# Side-chain swaps in a minibinder against a PadR family regulator

The target was a PadR family transcriptional regulator from Stappiaceae.

Target sequence: MKDGVASSDSIQVQLKKGALELCVLAMLSRKESYAYEISSALAEAVGIGESTIYPLMRRMQKEGLVKSRLVESSNGPSRKYYTLTHAGRQRLEQQTRDWRAFMTSVNHILGDSR

Starting binder: SILTEEGRKKLARQIYAIFGKYGKEEEGKEHAKKVAEGTATKADLEKITKMLKMMADDDDDDEQEAVDLAEKAAKAA

In silico complex, binder last:
Amino acid sequence: MKDGVASSDSIQVQLKKGALELCVLAMLSRKESYAYEISSALAEAVGIGESTIYPLMRRMQKEGLVKSRLVESSNGPSRKYYTLTHAGRQRLEQQTRDWRAFMTSVNHILGDSR
Amino acid sequence: SILTEEGRKKLARQIYAIFGKYGKEEEGKEHAKKVAEGTATKADLEKITKMLKMMADDDDDDEQEAVDLAEKAAKAA
Repeated sequence: MKDGVASSDSIQVQLKKGALELCVLAMLSRKESYAYEISSALAEAVGIGESTIYPLMRRMQKEGLVKSRLVESSNGPSRKYYTLTHAGRQRLEQQTRDWRAFMTSVNHILGDSR
Repeated sequence: SILTEEGRKKLARQIYAIFGKYGKEEEGKEHAKKVAEGTATKADLEKITKMLKMMADDDDDDEQEAVDLAEKAAKAA
């Protein structure tokens, strides 16, 4: 990461990382997924790459928000799939409320009523 | 060379398995083939090491062994 004086990209990355756990929780609440599916969707939607997603998934698993299982394949390597735990669903509900309240406050200060 | 033919084949199998766990089967297959054949460049091995460090489970001793071996191979190349 470059120093903060030289790069606005660093600031934008930090803002995106602040919402990234919420995005992963929301995706997994709709269906279980493996890491590539999560990484691909987030790269397309917000420009977040695999180098951020894989460490995040490990941290979320260690925190008990997600759990994983290996799914065997008859003609290829096993794949790791993730699902939300109960704690993960509670975190999603809390973070969704916090995010929406924060966005409402920021938009109010910015003067954006649309 | 720091890797024997058997060492290259072992590392290649580990690359294939780890990349596959995280949905990168085709990329892993390409890397594994180069490693097994002894045609992976230093740059190839550095990229493989970086990817393995990102994907490998900290608590999985076999996966960490693959990271260590790939890193040694990259340094030796």

All structures and outcomes here were computed, so statements about binding describe the predicted quality of the interface and rest on no experiment.

## Step 1: G20D

Binder G20, in helix 1, lay in glancing contact with the target's P77, S78 and R79. With aspartate there, the design scored far below the starting sequence, which remained the template, the design on which swaps were made. The variant could not be placed reliably on the target. A short, charged side chain may have been hard to accommodate so close to the target's loop.

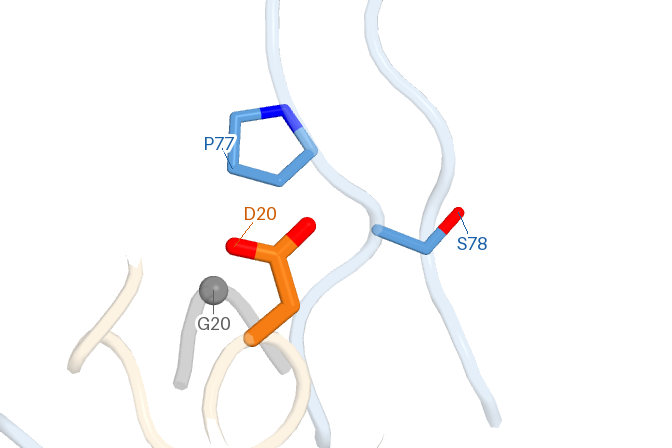
Binder swap G20D beside target P77 and S78, with the old residue in gray, the new one in orange and the target's residues in blue. Throughout, dashed lines are the polar contacts of just the one model drawn; only those that persist from model to model count as bonds in the text.

## Step 2: Y22K

Binder Y22, in helix 1, rested against target Y54 and K80 and hydrogen-bonded to the latter. The lysine variant was predicted to bind much worse and was dropped. No dependable binding mode emerged. Losing the ring against Y54 while putting a positive charge near K80 was a plausible cause.

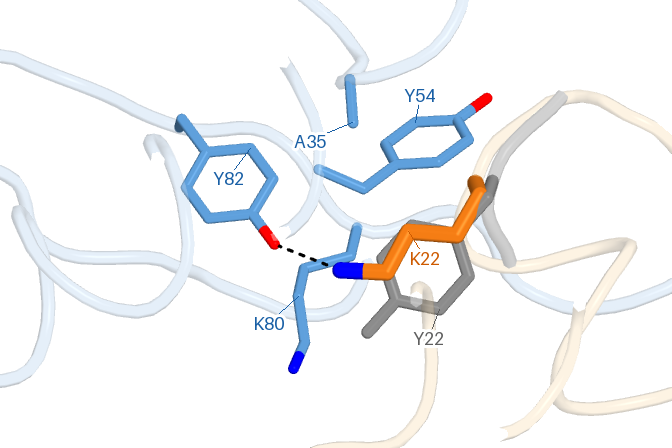
Binder swap Y22K with target A35, Y54, K80 and Y82.

## Step 3: G20S

Serine replaced binder G20, which grazed the target from P77 to R79. Predicted binding was essentially unchanged, and the template kept glycine. The serine settled against target P77, suggesting that there was room for a small, neutral side chain but little to gain from one.

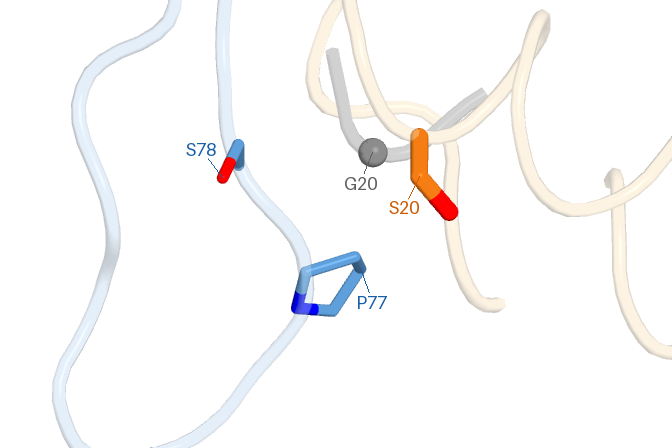
Binder swap G20S next to target P77 and S78.

## Step 4: Y16M, E25Q and D57F

Three binder residues changed together. Y16 in helix 1 and E25 in helix 2 both touched target P77, while E25 and the loop residue D57 formed salt bridges with target R79 and K80, respectively. The combination was far inferior by the score and was discarded. The modelled complex was too uncertain to interpret. Removing two acidic partners of a basic strand may have mattered, but no single swap could be blamed.

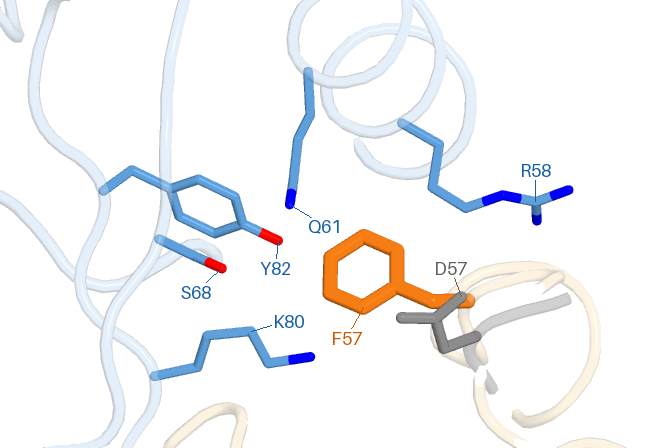
Binder swap D57F among target R58, Q61, S68, K80 and Y82.

## Step 5: K21N

Binder K21, in helix 1, leaned on target L70, and its backbone hydrogen-bonded to those of target S78 and K80. Asparagine was predicted to be very harmful, so lysine stayed. The variant found no well-defined position on the target. Perhaps the shorter side chain could not cover L70, or it disturbed the local conformation behind the backbone pairing.

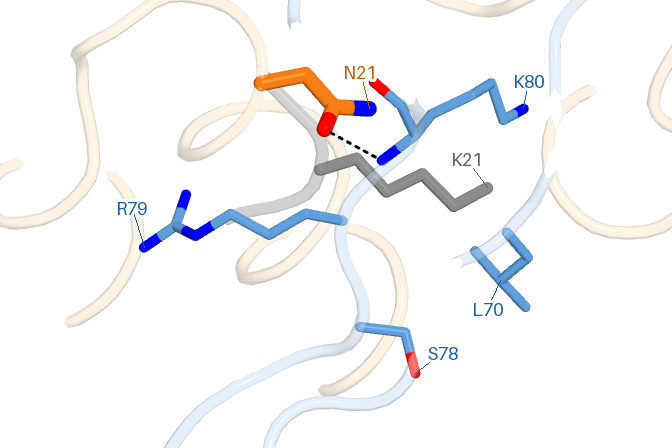
Binder swap K21N with target L70, S78, R79 and K80.

## Step 6: E37A

Binder E37, in helix 2, had no persistent contact with the target. The alanine variant was predicted to bind better and became the template. Alanine made no lasting contact either, so the interface did not explain the gain.

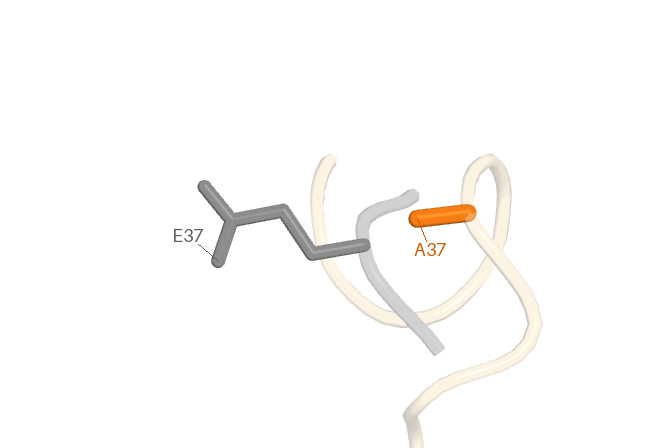
Binder swap E37A, with no target residue near enough to draw.

## Step 7: K24S

Binder K24, in the loop after helix 1, formed a salt bridge with target E50. With serine in its place, predicted binding was greatly improved, and the swap was carried forward.

S24 lay against target Y36, and binder Y22 gained a main-chain hydrogen bond to the backbone of that same residue. Y22 gave up its contact with target A35 and its hydrogen bond to target K80, and binder D57 lost its salt bridge to K80. The smaller side chain probably let the loop approach Y36, a fit apparently worth more than the lost charge pairs.

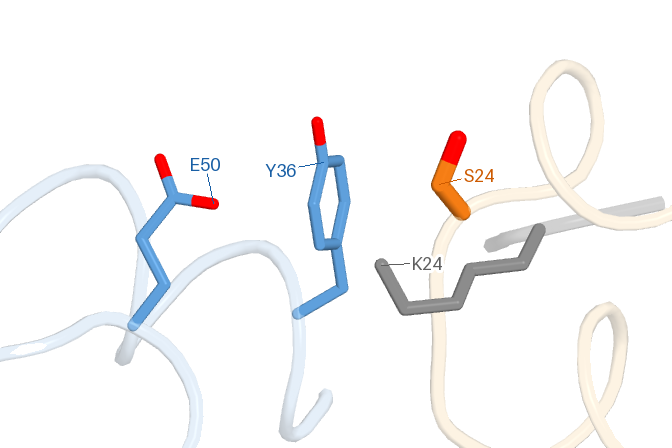
Binder swap K24S with target Y36 and E50.

## Step 8: Y22W

Binder Y22 now paired with the backbone of target Y36 while lying against Y54 and K80. Tryptophan scored far below the template and was not kept. It preserved the backbone bond and touched target A35, Y54, M57 and Y82, but no longer K80. The bulkier ring may have fitted less comfortably despite its wider reach.

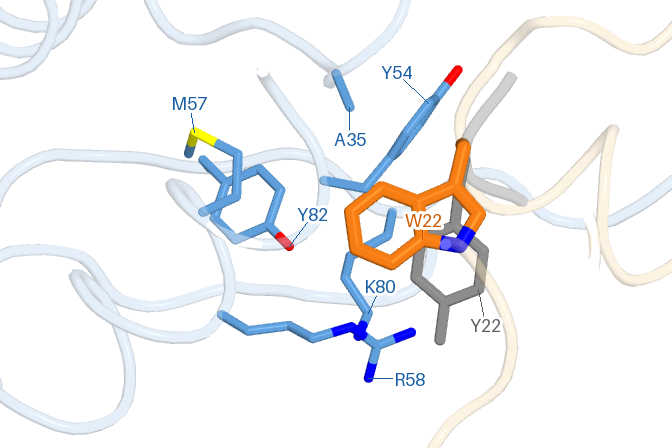
Binder swap Y22W amid target A35, Y54, M57, R58, K80 and Y82.

## Step 9: E25W

In this template, binder E25 in helix 2 rested on target P77. Tryptophan was predicted to be harmless but no real help, and glutamate stayed. The indole spread over target S73, G76, P77 and R79, and a close approach of like charges between binder K21 and target K80 disappeared. Covering more of this loop seemed to add little.

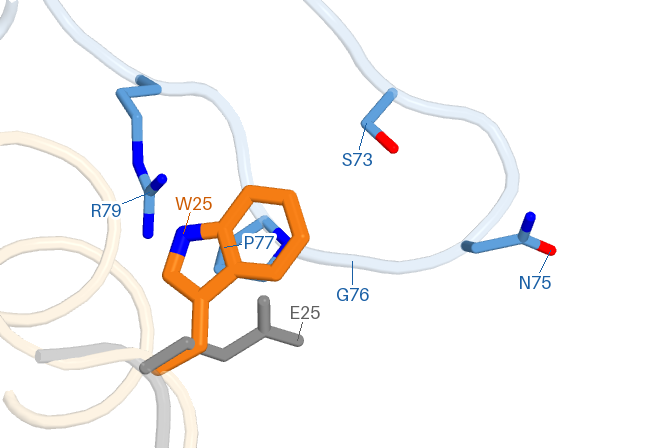
Binder swap E25W with target S73, N75, G76, P77 and R79.

## Step 10: G20E

Glutamate replaced binder G20, still only brushing target P77, S78 and R79. Predicted binding was reduced, and the template stood. E20 contacted P77 and made both a salt bridge and a backbone hydrogen bond with R79. Elsewhere, binder M54 reached target P55, while binder E25 lost P77. Taken with aspartate and serine, this suggested a tight site that accepted acidic side chains poorly, even with an arginine nearby.

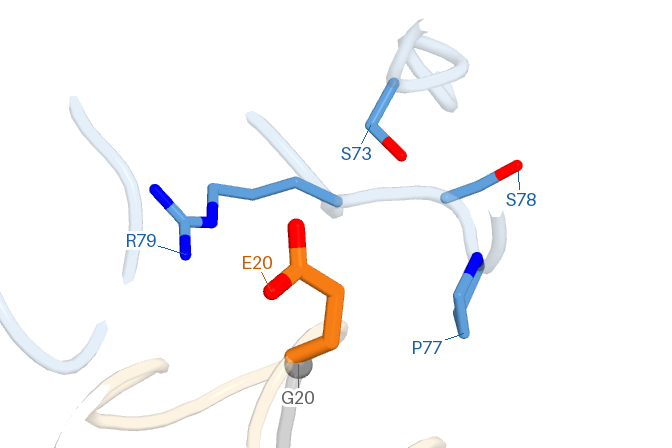
Binder swap G20E beside target S73, P77, S78 and R79.

## Step 11: M51L, M55W and D59L

In binder helix 3, M51 skimmed target Y54, while M55 sat against it and made a backbone hydrogen bond to target R58. D59, in the following loop, just reached target K62. The triple swap was predicted to bind much worse and was set aside.

W55 still touched Y54 but lacked the bond to R58, L51 grazed target E50, and L59 had no stable partner. Binder M54, D57 and D58 gained contacts with target E50, R58 and Y54, respectively. However, binder K21's side chain left target K80, and Y22 lost its backbone bond to target Y36. The binder may have shifted away from that pairing, though the swap responsible was not isolated.

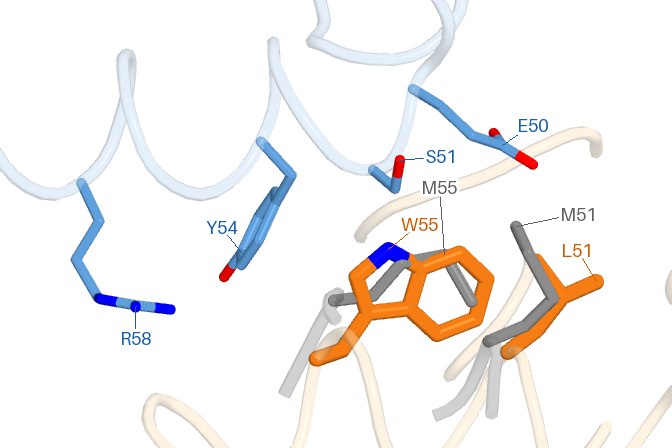
Binder swaps M55W and M51L with target E50, S51, Y54 and R58.

## Step 12: Y16I

Binder Y16, in helix 1, lay against target P77. Isoleucine scored about level with the template and was not adopted. It kept the proline contact, which implied that an aromatic ring was not essential there.

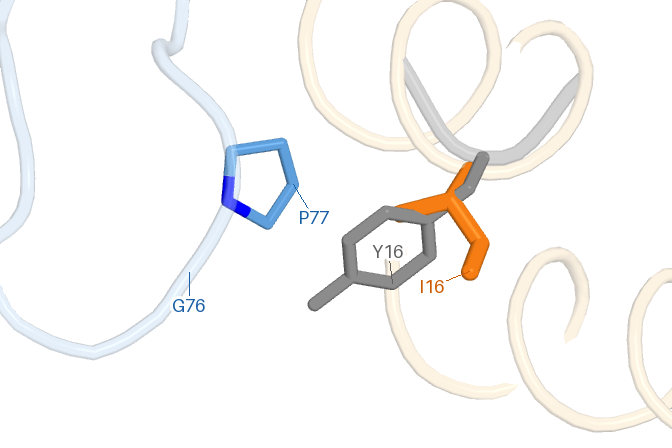
Binder swap Y16I near target G76 and P77.

## Step 13: M54I, M55I and D58P

Binder M54 and M55, in helix 3, each touched target Y54 and made a backbone hydrogen bond to target R58, which the binder's loop residue D58 only brushed. The three swaps together were superior by the score and gave the new template.

I54 covered target E50, S51 and Y54 and kept its bond to R58. I55 retained only the Y54 contact, and P58 nestled against R58. Binder Y22 gained a backbone hydrogen bond to target Y54, while K21's side chain drew away from target K80. Stiffer residues may have presented a better-defined surface to the target helix, but this step could not apportion the credit.

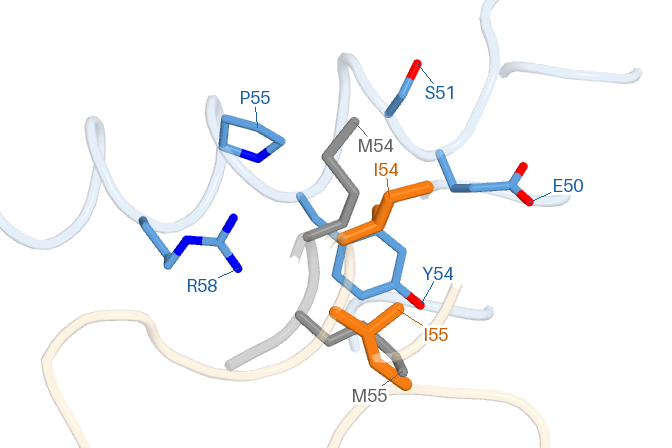
Binder swaps M54I and M55I with target E50, S51, Y54, P55 and R58.

## Step 14: Y22R

Binder Y22 made backbone hydrogen bonds to target Y36 and Y54 and leaned on K80. Arginine was predicted to be strongly harmful, and tyrosine was retained. R22 kept the Y36 bond and touched target A35 and Y54, but lost the Y54 bond and the contact with K80, which binder K21 now touched. With lysine and tryptophan also costly, the site appeared to favor a neutral ring of tyrosine's size.

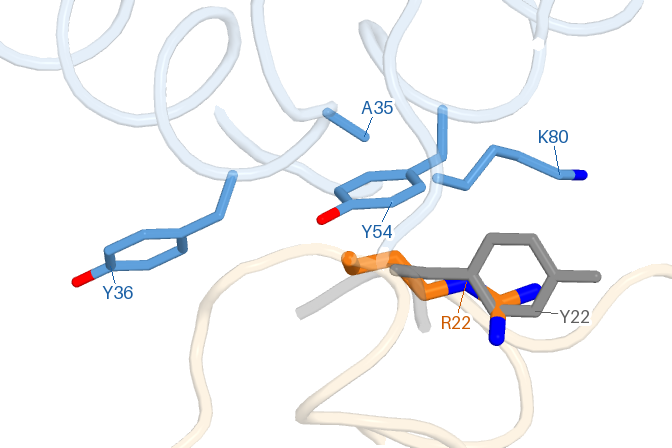
Binder swap Y22R with target A35, Y36, Y54 and K80.

## Step 15: D59Q

The binder's loop residue D59 had by now formed a salt bridge with target K62. Glutamine left predicted binding about the same, and the template kept aspartate. Q59 held no consistent contact, so the bridge probably contributed little, as is common for solvent-exposed charge pairs.

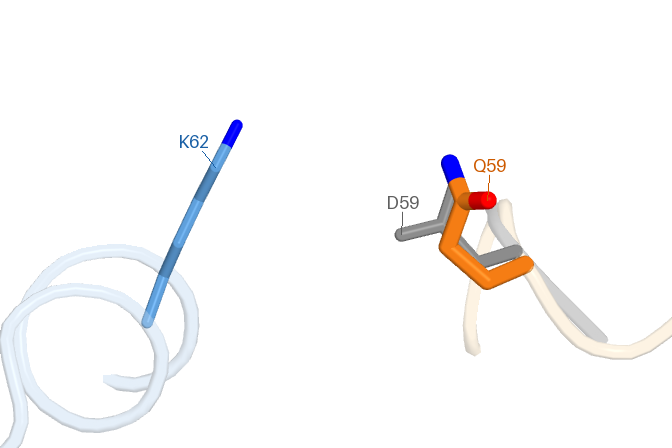
Binder swap D59Q with target K62.

## Step 16: Y16L

Leucine replaced binder Y16, the helix 1 residue resting on target P77. The variant scored on a par with the template, which stayed as it was. Leucine scarcely reached the proline, suggesting that this contact was peripheral.

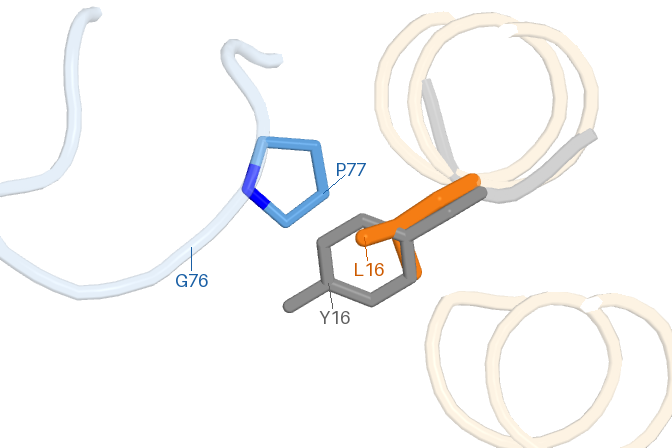
Binder swap Y16L beside target G76 and P77.

## Step 17: P58A

Binder P58, in the loop after helix 3, sat against target R58. The alanine variant was predicted to bind worse, so proline remained. A58 made only slight contact with the arginine, although binder I55 gained a backbone bond to it and K21 touched target K80 again. Proline thus seemed to contribute in its own right, through its ring contact or by restraining the loop.

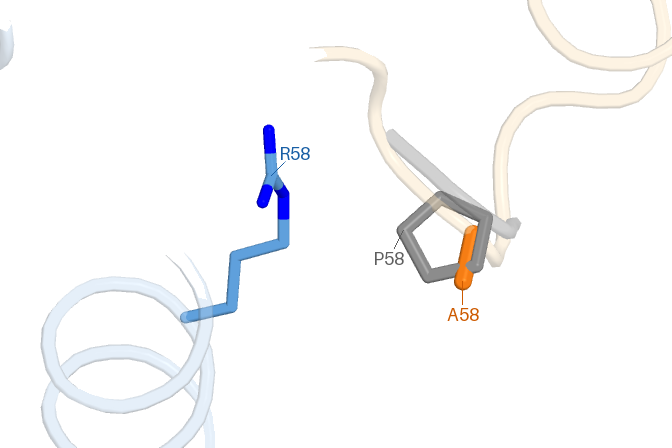
Binder swap P58A with target R58.

## Step 18: G23L

Binder G23, in the loop after helix 1, made a backbone hydrogen bond to target R79. Leucine was inferior by the score and was not taken up. L23 touched target Y36 but lost the R79 bond, while binder K21 contacted target K80 and I55 gained a backbone bond to target R58. Glycine may have allowed a turn geometry that leucine could not easily adopt.

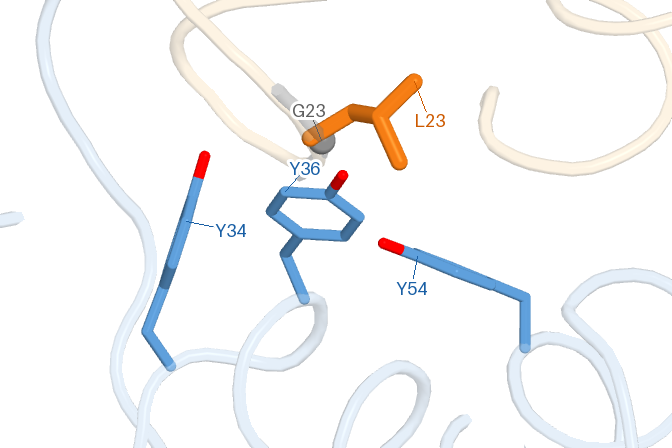
Binder swap G23L with target Y34, Y36 and Y54.

## The final design and what the target wants

The best design was the template from step 13, carrying E37A, K24S, M54I, M55I and D58P. It scored far above the start, and its interface was predicted with confidence.

Final binder: SILTEEGRKKLARQIYAIFGKYGSEEEGKEHAKKVAAGTATKADLEKITKMLKIIADPDDDDEQEAVDLAEKAAKAA

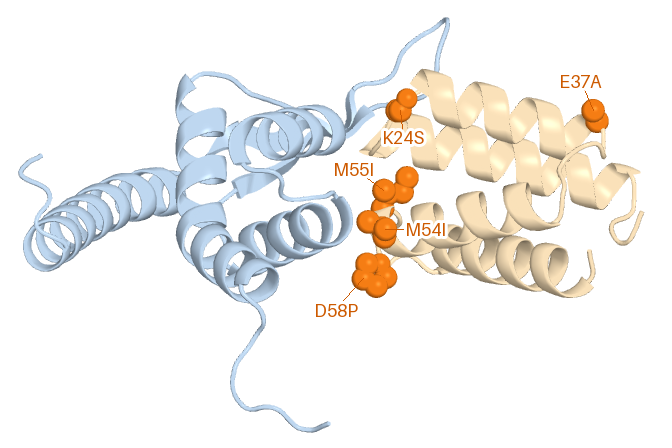
The final complex, with the target in pale blue, the binder in pale orange and the side chains that differ from the start as orange spheres.

The predictions favored a binder with two main contact regions. The first, binder positions 20 to 24, made backbone hydrogen bonds to target Y36, Y54 and S78 through K80. It did best with glycine or serine at 20, lysine at 21 against target L70, tyrosine at 22, glycine at 23 and a small serine at 24 against Y36.

The second met the target helix bearing E50, S51, Y54 and R58. Here the predictions favored isoleucines at binder 54 and 55 together with proline at 58, of which only the proline was probed alone. Binder positions 16, 25 and 59 tolerated the single swaps tried, and alanine at 37 was predicted to be helpful without a steady target contact.

The predictions argued against acidic residues at binder 20, asparagine at 21, a basic or larger side chain at 22, leucine at 23 and alanine at 58. Both combinations that put a large aromatic at 55 or 57 also fared poorly, though the cause was not isolated. Overall, a close backbone fit appeared to count for more than extra salt bridges or broader side-chain contact.